# Editing a nanobody against a PadR family transcriptional regulator

The starting design was a 113-residue nanobody (VHH), modelled with all three of its CDR loops against a PadR family transcriptional regulator from an Acidobacteriota bacterium. The target sequence may be a single domain of that protein. All structures and changes in binding described here were predicted, not measured.

Target sequence: MTEPYLGEFEQTVLLAILRVGDDAYAIPILDQIHEHTGRRVARGALYTALDRLEAKGCLRSRVGEPLAERGGRARRYYTVTPGALRALKQARASLLRLWRGLEARLDSKS

Starting design: DVQLVESGGGLVQPGGSLRLSCAASESDIGFFAMAWYRQGPGEQRELVAVIRTKGRTNYADSVKGRFTISRDNAKNMVYLLMSNLRPEDTAVYYCNRLNEGPWGQGTQVTVSS

Numbering runs sequentially along each chain, not by an antibody scheme, and residues are the binder's unless marked as the target's. In CDR1, Phe31 and Phe32 covered a nonpolar helical patch formed by target Leu18, Pro82 and Leu85. In CDR2, Arg52, Thr53 and Lys54 gathered around target Asp22, in a loop, while Arg56 paired with target Asp23 and Glu65. In CDR3, Arg97 lay against target Pro82, Leu98 met target Pro66, and Glu100 formed a salt bridge with target Arg60, on a strand. Leu47 and Asn58 touched target Leu67, and Lys64 paired with target Glu69.

At each step a script edited the baseline, meaning the best design up to that point.

Step 1. Arg56 to Ser and Tyr59 to Val, both in CDR2. All told, the variant was predicted to bind more strongly, and it became the baseline. Arg56 had formed salt bridges with target Asp23 and Glu65, and Tyr59 had grazed target Leu67. Neither replacement held a lasting contact, although framework Val2 now rested on target Pro82. Those salt bridges were apparently dispensable, but the contacts did not clearly explain the gain.

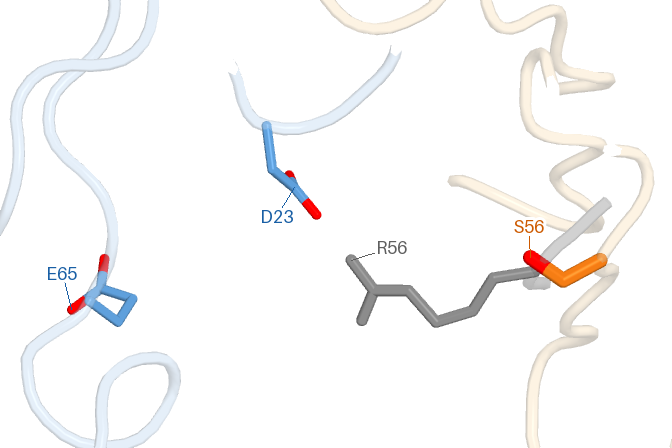
Arg56 to Ser beside target Asp23 and Glu65, with the old side chain gray, the new one orange and the target's residues blue. These views use one predicted model apiece and draw its polar contacts as dashes; the description keeps to bonds found in a majority of the models.

Step 2. Carrying Arg97 to His and Asn99 to His in CDR3, the binder formed a weaker predicted interaction than the baseline, which stood. His97 still lay on target Pro82. Where Asn99 had only brushed target Arg62, His99 packed against it and target Arg60, with a backbone hydrogen bond to the latter. However, Asp28 lost a salt bridge with target Lys89, and Thr53 lost its bond to the backbone of target Asp22. These losses may have outweighed the new packing.

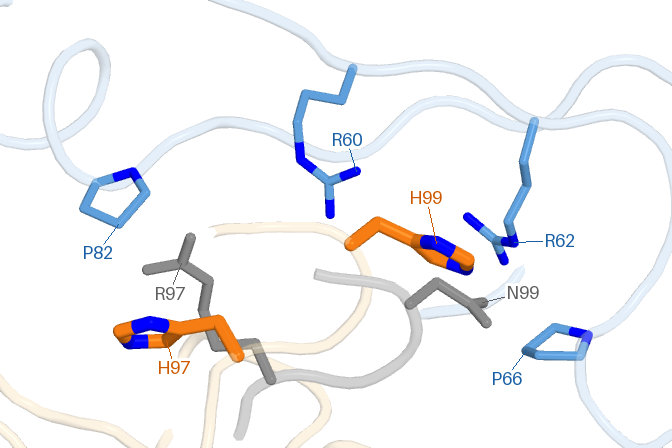
Arg97 to His and Asn99 to His, with target Arg60, Arg62, Pro66 and Pro82.

Step 3. The form with Arg52 to Ser in CDR2 and Glu100 to Ser in CDR3 was computed to perform far worse than the baseline and was dropped. Arg52 had packed against target Asp22 and paired with target Asp23, despite the like charge of target Arg62 nearby, and Glu100 had paired with target Arg60. The variant could not be placed reliably, plausibly because short, neutral serines could replace neither salt bridge.

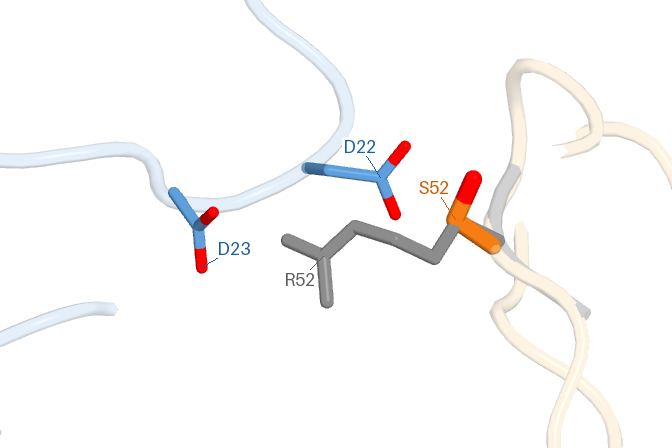
Arg52 to Ser, with target Asp22 and Asp23.

Step 4. For Arg52 to Gly and Thr53 to Ser in CDR2, the predicted call was far worse, so neither was kept. Gly52 scarcely reached target Asp22 and had no charge to offer target Asp23. Ser53 retained some hydrogen bonding to target Asp22 but lost threonine's packing. Lys54 also let go of that residue, and Val2 left target Pro82. The smaller side chains probably left the target loop poorly supported.

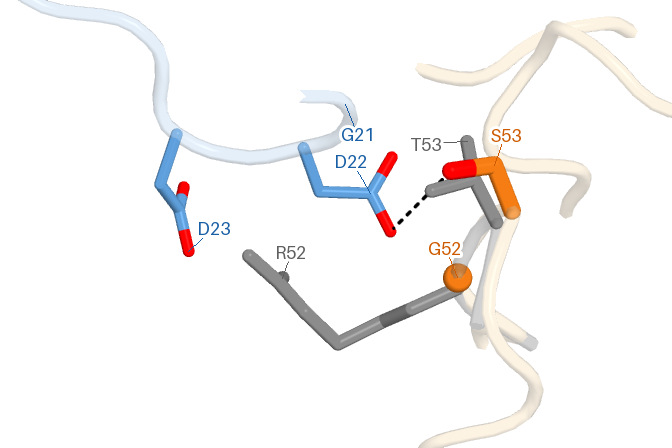
Arg52 to Gly and Thr53 to Ser, with target Gly21, Asp22 and Asp23.

Step 5. Thr53 to Ile in CDR2 and Asn99 to Thr in CDR3. Overall, predicted binding was about the same, and the baseline stayed. Ile53 gave up the hydroxyl's bonds but kept the backbone bond to target Asp22, packing against it and target Gly21. Thr99 gained contact with target Arg60 and Thr79. Elsewhere Lys64 and Leu98 regained their starting partners, while Phe31 lost target Leu18 and Glu100 lost its salt bridge. Gains and losses seemed to cancel.

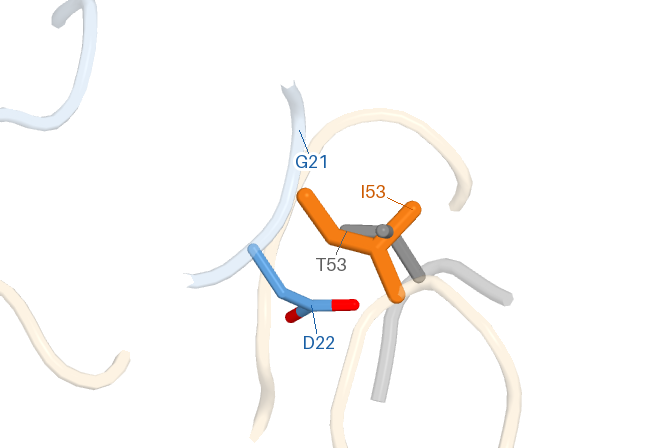
Thr53 to Ile, with target Gly21 and Asp22.

Step 6. With Leu98 to Lys and Asn99 to Asp in CDR3, the modelled interaction roughly matched that of the baseline, which was retained. Position 98 had no persistent contact before or after, and Asp99 lost only a glancing touch on target Arg62. The new charges found no partners, which probably explains their lack of effect.

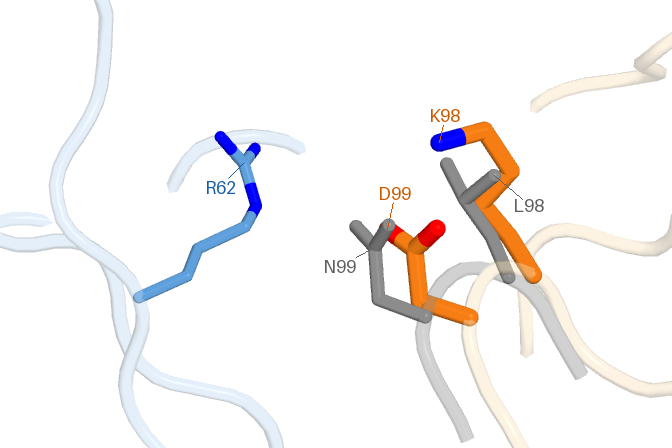
Leu98 to Lys and Asn99 to Asp, with target Arg62.

Step 7. Against the target, the form with Phe32 to Arg in CDR1 and Arg52 to Trp in CDR2 was predicted to perform far worse and was discarded. No dependable pose emerged. Phe32 had covered target Pro82 and Leu85, so one edit brought charge to a nonpolar patch while the other removed it beside the target's acidic loop. Either mismatch could have been responsible.

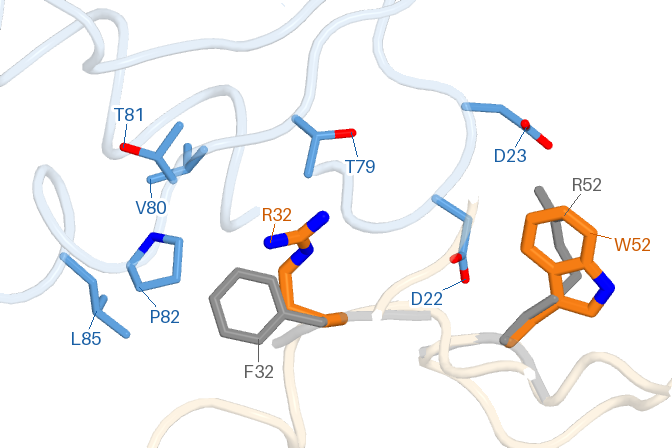
Phe32 to Arg and Arg52 to Trp, laid onto the earlier design's pose, with target Asp22, Asp23, Pro82 and Leu85.

Step 8. Arg52 to Lys in CDR2 and Arg97 to Lys in CDR3 drew a computed verdict of worse, leaving the baseline in place. Lys52 preserved the packing on target Asp22 and the salt bridge with target Asp23. Lys97, however, only skimmed target Pro82, which Val2 also lost, although Leu98 gained target Pro66. Charge alone seemed insufficient at one or both positions, perhaps because arginine's flat guanidinium group offers more packing surface.

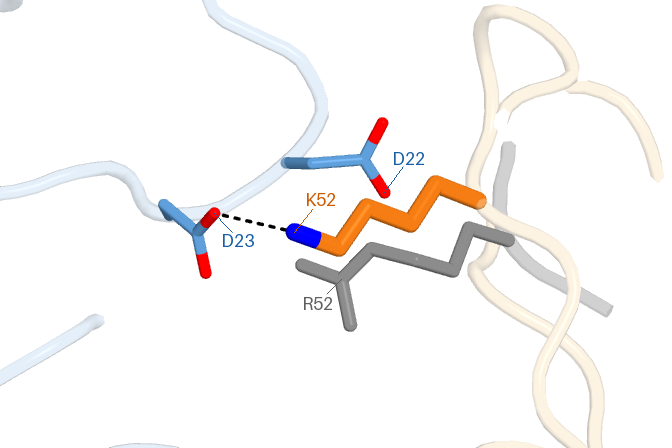
Arg52 to Lys, with target Asp22 and Asp23.

Step 9. Phe32 to Leu in CDR1 and Asn99 to Gln in CDR3. All told, the variant was expected to bind far more weakly and was set aside. Its position on the target was uncertain. Position 99 had changed without net cost in steps 5 and 6, so the likelier cause was losing the aromatic ring over target Pro82 and Leu85, though that edit was not tested alone.

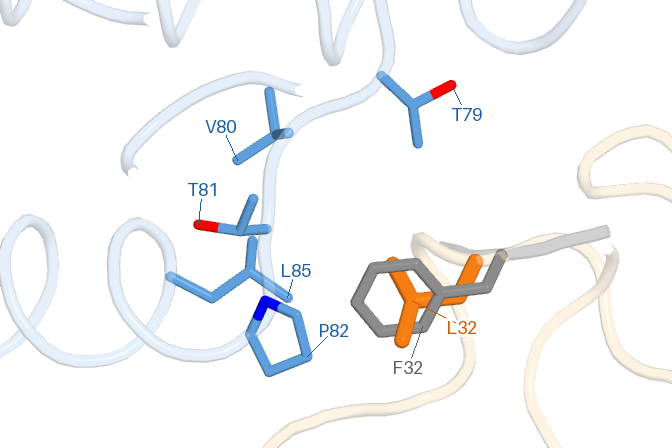
Phe32 to Leu, with target Thr79 through Pro82 and Leu85.

Step 10. Carrying Ser27 to Phe in CDR1 and Glu100 to Asn in CDR3, the binder formed a far weaker predicted interaction, and the baseline held. The variant had no trustworthy pose. Ser27 had made no regular contact, whereas Glu100 had paired with target Arg60. As in step 3, removing that negative charge may have been costly, but a bulky ring at position 27 could also have interfered.

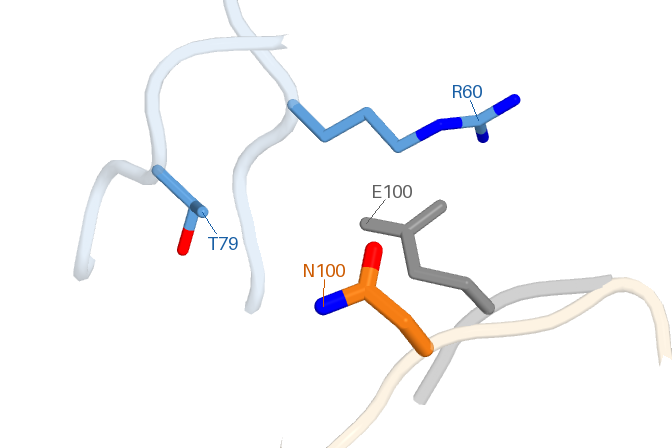
Glu100 to Asn, with target Arg60 and Thr79.

Step 11. The form with Phe32 to Ile in CDR1 and Thr53 to Val in CDR2 performed worse than the baseline in the prediction and was not kept. Ile32 lost the ring's packing on target Pro82 and Leu85 and merely grazed target Val80. Val53 made the same contacts with target Gly21 and Asp22 as the tolerated Ile53 of step 5, which pointed to position 32 as the more likely cause.

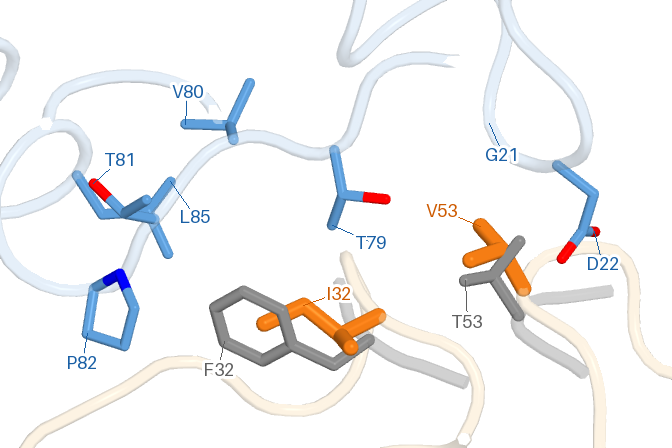
Phe32 to Ile and Thr53 to Val, with target Gly21, Asp22, Val80, Pro82 and Leu85.

Step 12. For Phe32 to Asn in CDR1 and Arg52 to Tyr in CDR2, the predicted call was far worse, and both were dropped. The complex could not be modelled with confidence. A small polar amide would be a poor cover for target Pro82 and Leu85, and neutral tyrosine could not reproduce the salt bridge with target Asp23, so both sites may have suffered.

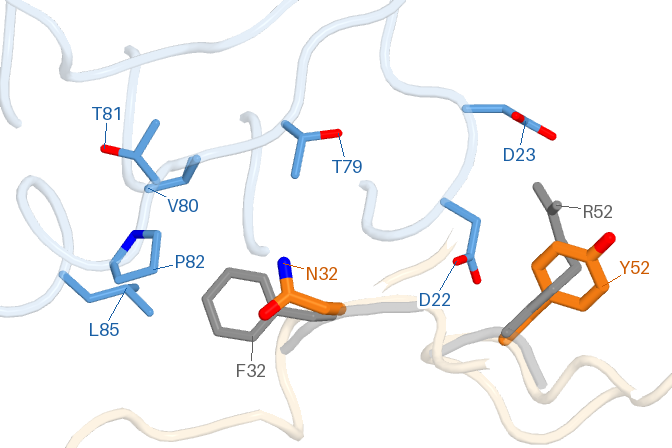
Phe32 to Asn and Arg52 to Tyr, with target Asp22, Asp23, Pro82 and Leu85.

Step 13. Ile29 to Leu and Phe31 to Leu, both in CDR1. On balance, the variant was predicted to bind more weakly, so the baseline remained. Position 29 had no stable contact in either form. Leu31 kept target Leu85 but no longer reached target Leu18, suggesting that the ring was needed to span both. Val2 and Phe32 also lost target Pro82, and Thr53 lost its bond to the backbone of target Asp22, while Leu98 gained target Pro66.

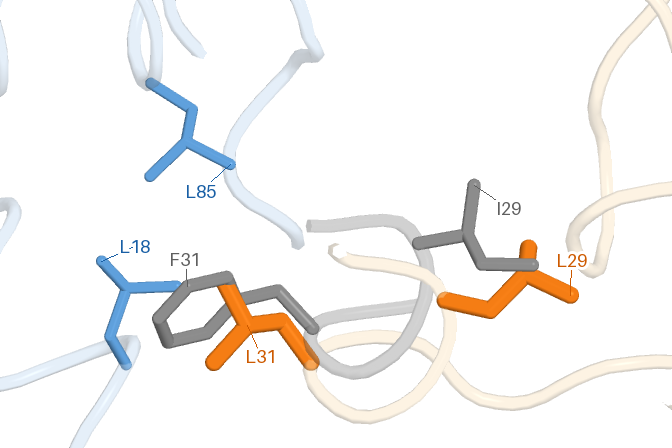
Ile29 to Leu and Phe31 to Leu, with target Leu18 and Leu85.

Step 14. With Thr53 to Ser and Lys54 to Tyr in CDR2, the computed interaction was far weaker than the baseline's, and the edits were discarded. Both original residues had hydrogen-bonded to target Asp22, and the variant found no convincing placement. Serine may have cost packing, as in step 4, or tyrosine may have fitted the target loop badly.

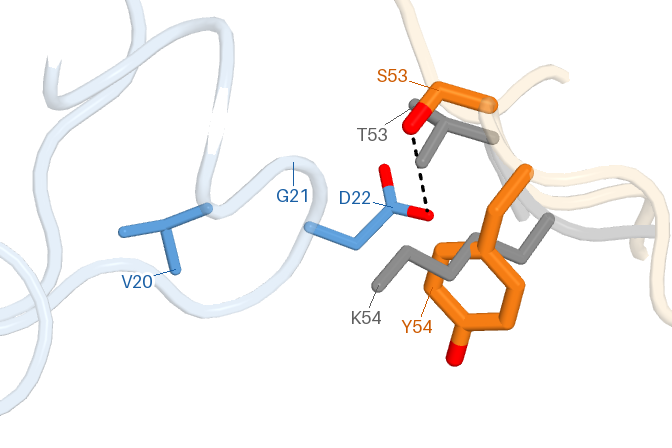
Thr53 to Ser and Lys54 to Tyr, with target Val20, Gly21 and Asp22.

Step 15. The form with Phe31 to Tyr in CDR1 and Lys54 to Arg in CDR2 was predicted to perform worse and went no further. Tyr31 still covered target Leu18 and Leu85. Arg54 traded a backbone bond to target Asp22 for faint contact with target Arg19, Val20 and Asp22. Thr53 lost its bond to the backbone of target Asp22, and Val2 left target Pro82. A loosened CDR2 was a plausible cause, though the added hydroxyl could not be ruled out.

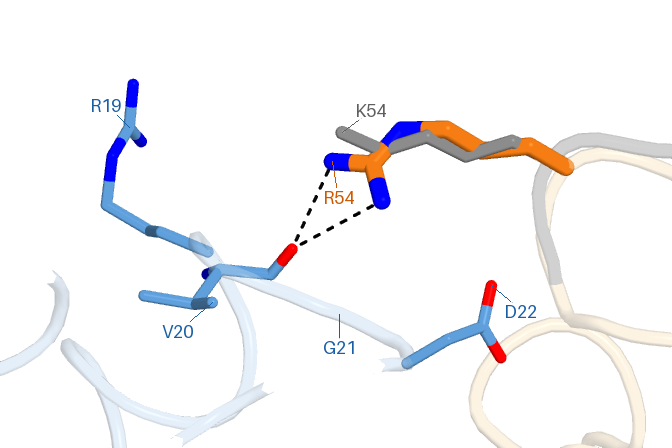
Lys54 to Arg, with target Arg19 through Asp22.

Step 16. Ser27 to Pro and Phe32 to Tyr, both in CDR1, drew a computed verdict of better, and this became the baseline. Unlike the serine, Pro27 packed against target Pro82 and Leu85. Tyr32 kept target Leu85, exchanged target Pro82 for Thr79, and hydrogen-bonded to the backbone of target Val80. Fuller coverage of this patch apparently outweighed losing the Asp28 salt bridge with target Lys89 and the Lys54 bond to target Asp22. Neither edit could be credited alone.

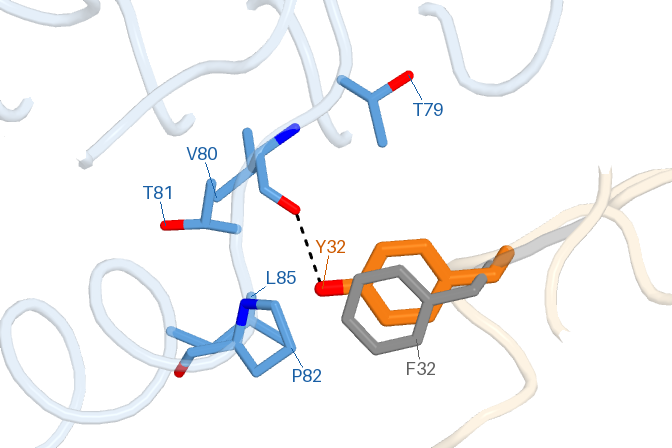
Phe32 to Tyr, with target Thr79 through Pro82 and Leu85.

Step 17. Tyr32 to Ser in CDR1 and Arg52 to Leu in CDR2. All told, the variant was predicted to bind far more weakly than the new baseline and was dropped. Ser32 held none of tyrosine's contacts with target Thr79, Val80 and Leu85, presumably being too short. Leu52 packed against target Asp22 as arginine had, but offered no positive charge to the acidic loop.

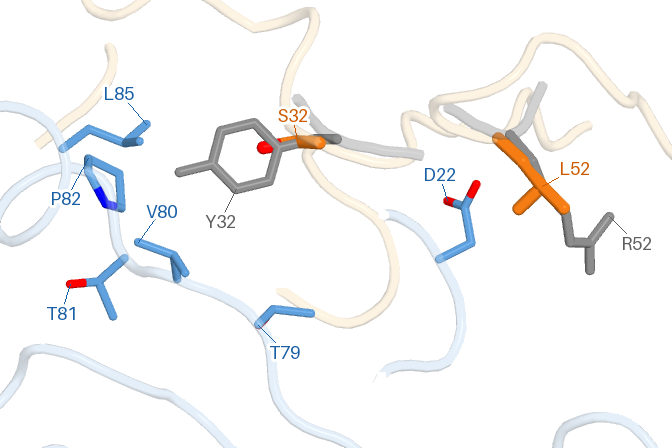
Tyr32 to Ser and Arg52 to Leu, with target Asp22, Thr79, Val80 and Leu85.

Step 18. Carrying Tyr32 to Phe in CDR1 and Thr53 to Leu in CDR2, the binder formed a far weaker modelled interaction, and the baseline stood. Phe32 touched target Pro82 but lost target Thr79, Leu85 and the bond to Val80. Leu53 packed against target Gly21 and Asp22 and kept its backbone bond, without threonine's side-chain bonds. Removing hydroxyls at both sites may explain the size of the drop.

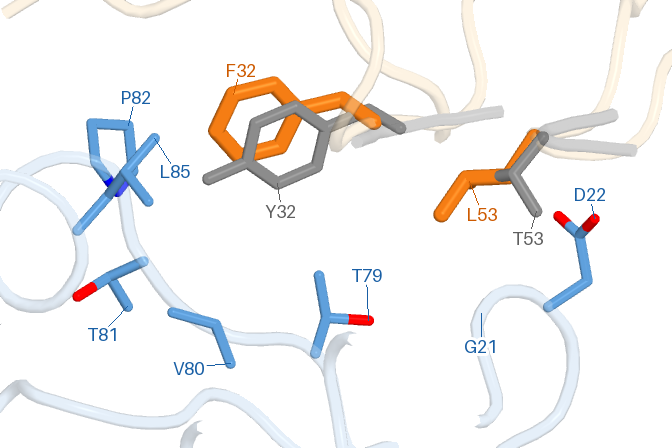
Tyr32 to Phe and Thr53 to Leu, with target Gly21, Asp22, Thr79 through Pro82 and Leu85.

Step 19. The form with Phe31 to Leu and Ala33 to Met in CDR1 was predicted to perform worse than the baseline and was not adopted. Leu31 again lost target Leu18. Ala33 had hardly reached target Asp22, whereas Met33 pressed against it and target Pro66. The binder shifted: Asp28 gained target Leu85 and Lys89 and Leu47 gained target Leu67, but Pro27 came off target Pro82 and Leu85. The new contacts apparently did not repay those lost.

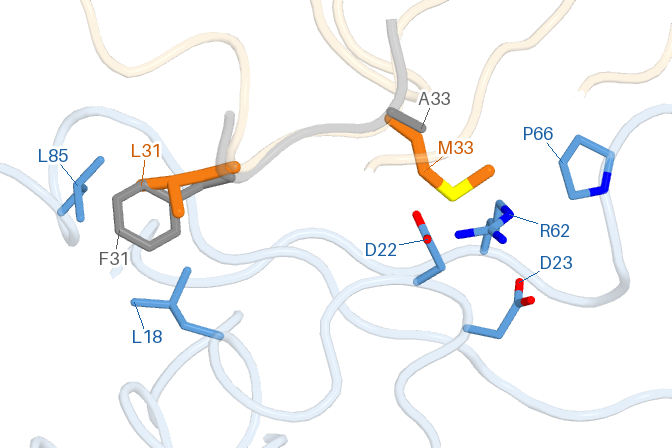
Phe31 to Leu and Ala33 to Met, with target Leu18, Asp22, Pro66 and Leu85.

The best design overall came from step 16 and carried Ser27 to Pro, Phe32 to Tyr, Arg56 to Ser and Tyr59 to Val. It was predicted to bind far better than the starting design, with moderate confidence in its modelled interface.

Final design: DVQLVESGGGLVQPGGSLRLSCAASEPDIGFYAMAWYRQGPGEQRELVAVIRTKGSTNVADSVKGRFTISRDNAKNMVYLLMSNLRPEDTAVYYCNRLNEGPWGQGTQVTVSS

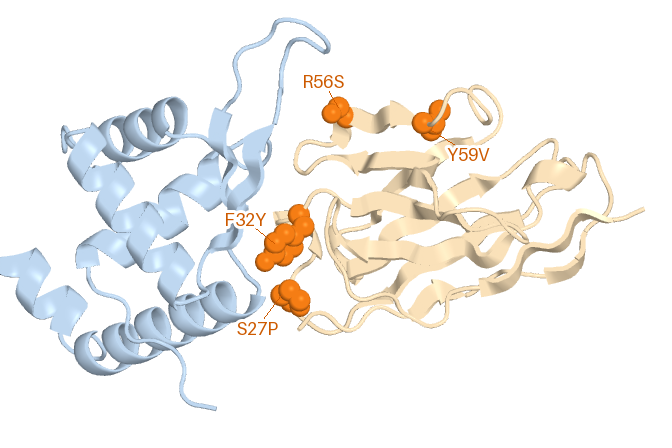
The whole final complex, with the target pale blue, the binder pale orange and the side chains that differ from the start shown as orange spheres.

Because edits came in pairs, the preferences of single positions remain inferences. On the target's nonpolar patch, the predictions favored rings from CDR1: Pro27 against target Pro82 and Leu85, Phe31 spanning target Leu18 and Leu85, and Tyr32 packing alongside while bonding to the backbone of target Val80. Val2 and Arg97 added cover on target Pro82. At the target's acidic loop, they favored the long, positive Arg52 and a Thr53 that both packed against and hydrogen-bonded to target Asp22, with Lys54 reaching the backbone of target Val20. Acidic side chains met the target's basic ones, Glu100 pairing with target Arg60 and the unedited Glu26 with target Lys89.

Positions 56, 59, 98 and 99 could accept change. The predictions disfavored designs with a nonaromatic residue at 31 or 32, any tested replacement of Arg52, Lys54 or Arg97, serine or leucine at 53, or a neutral residue at 100. Extra contacts elsewhere brought no predicted gain when the hold on the nonpolar patch or the acidic loop was loosened.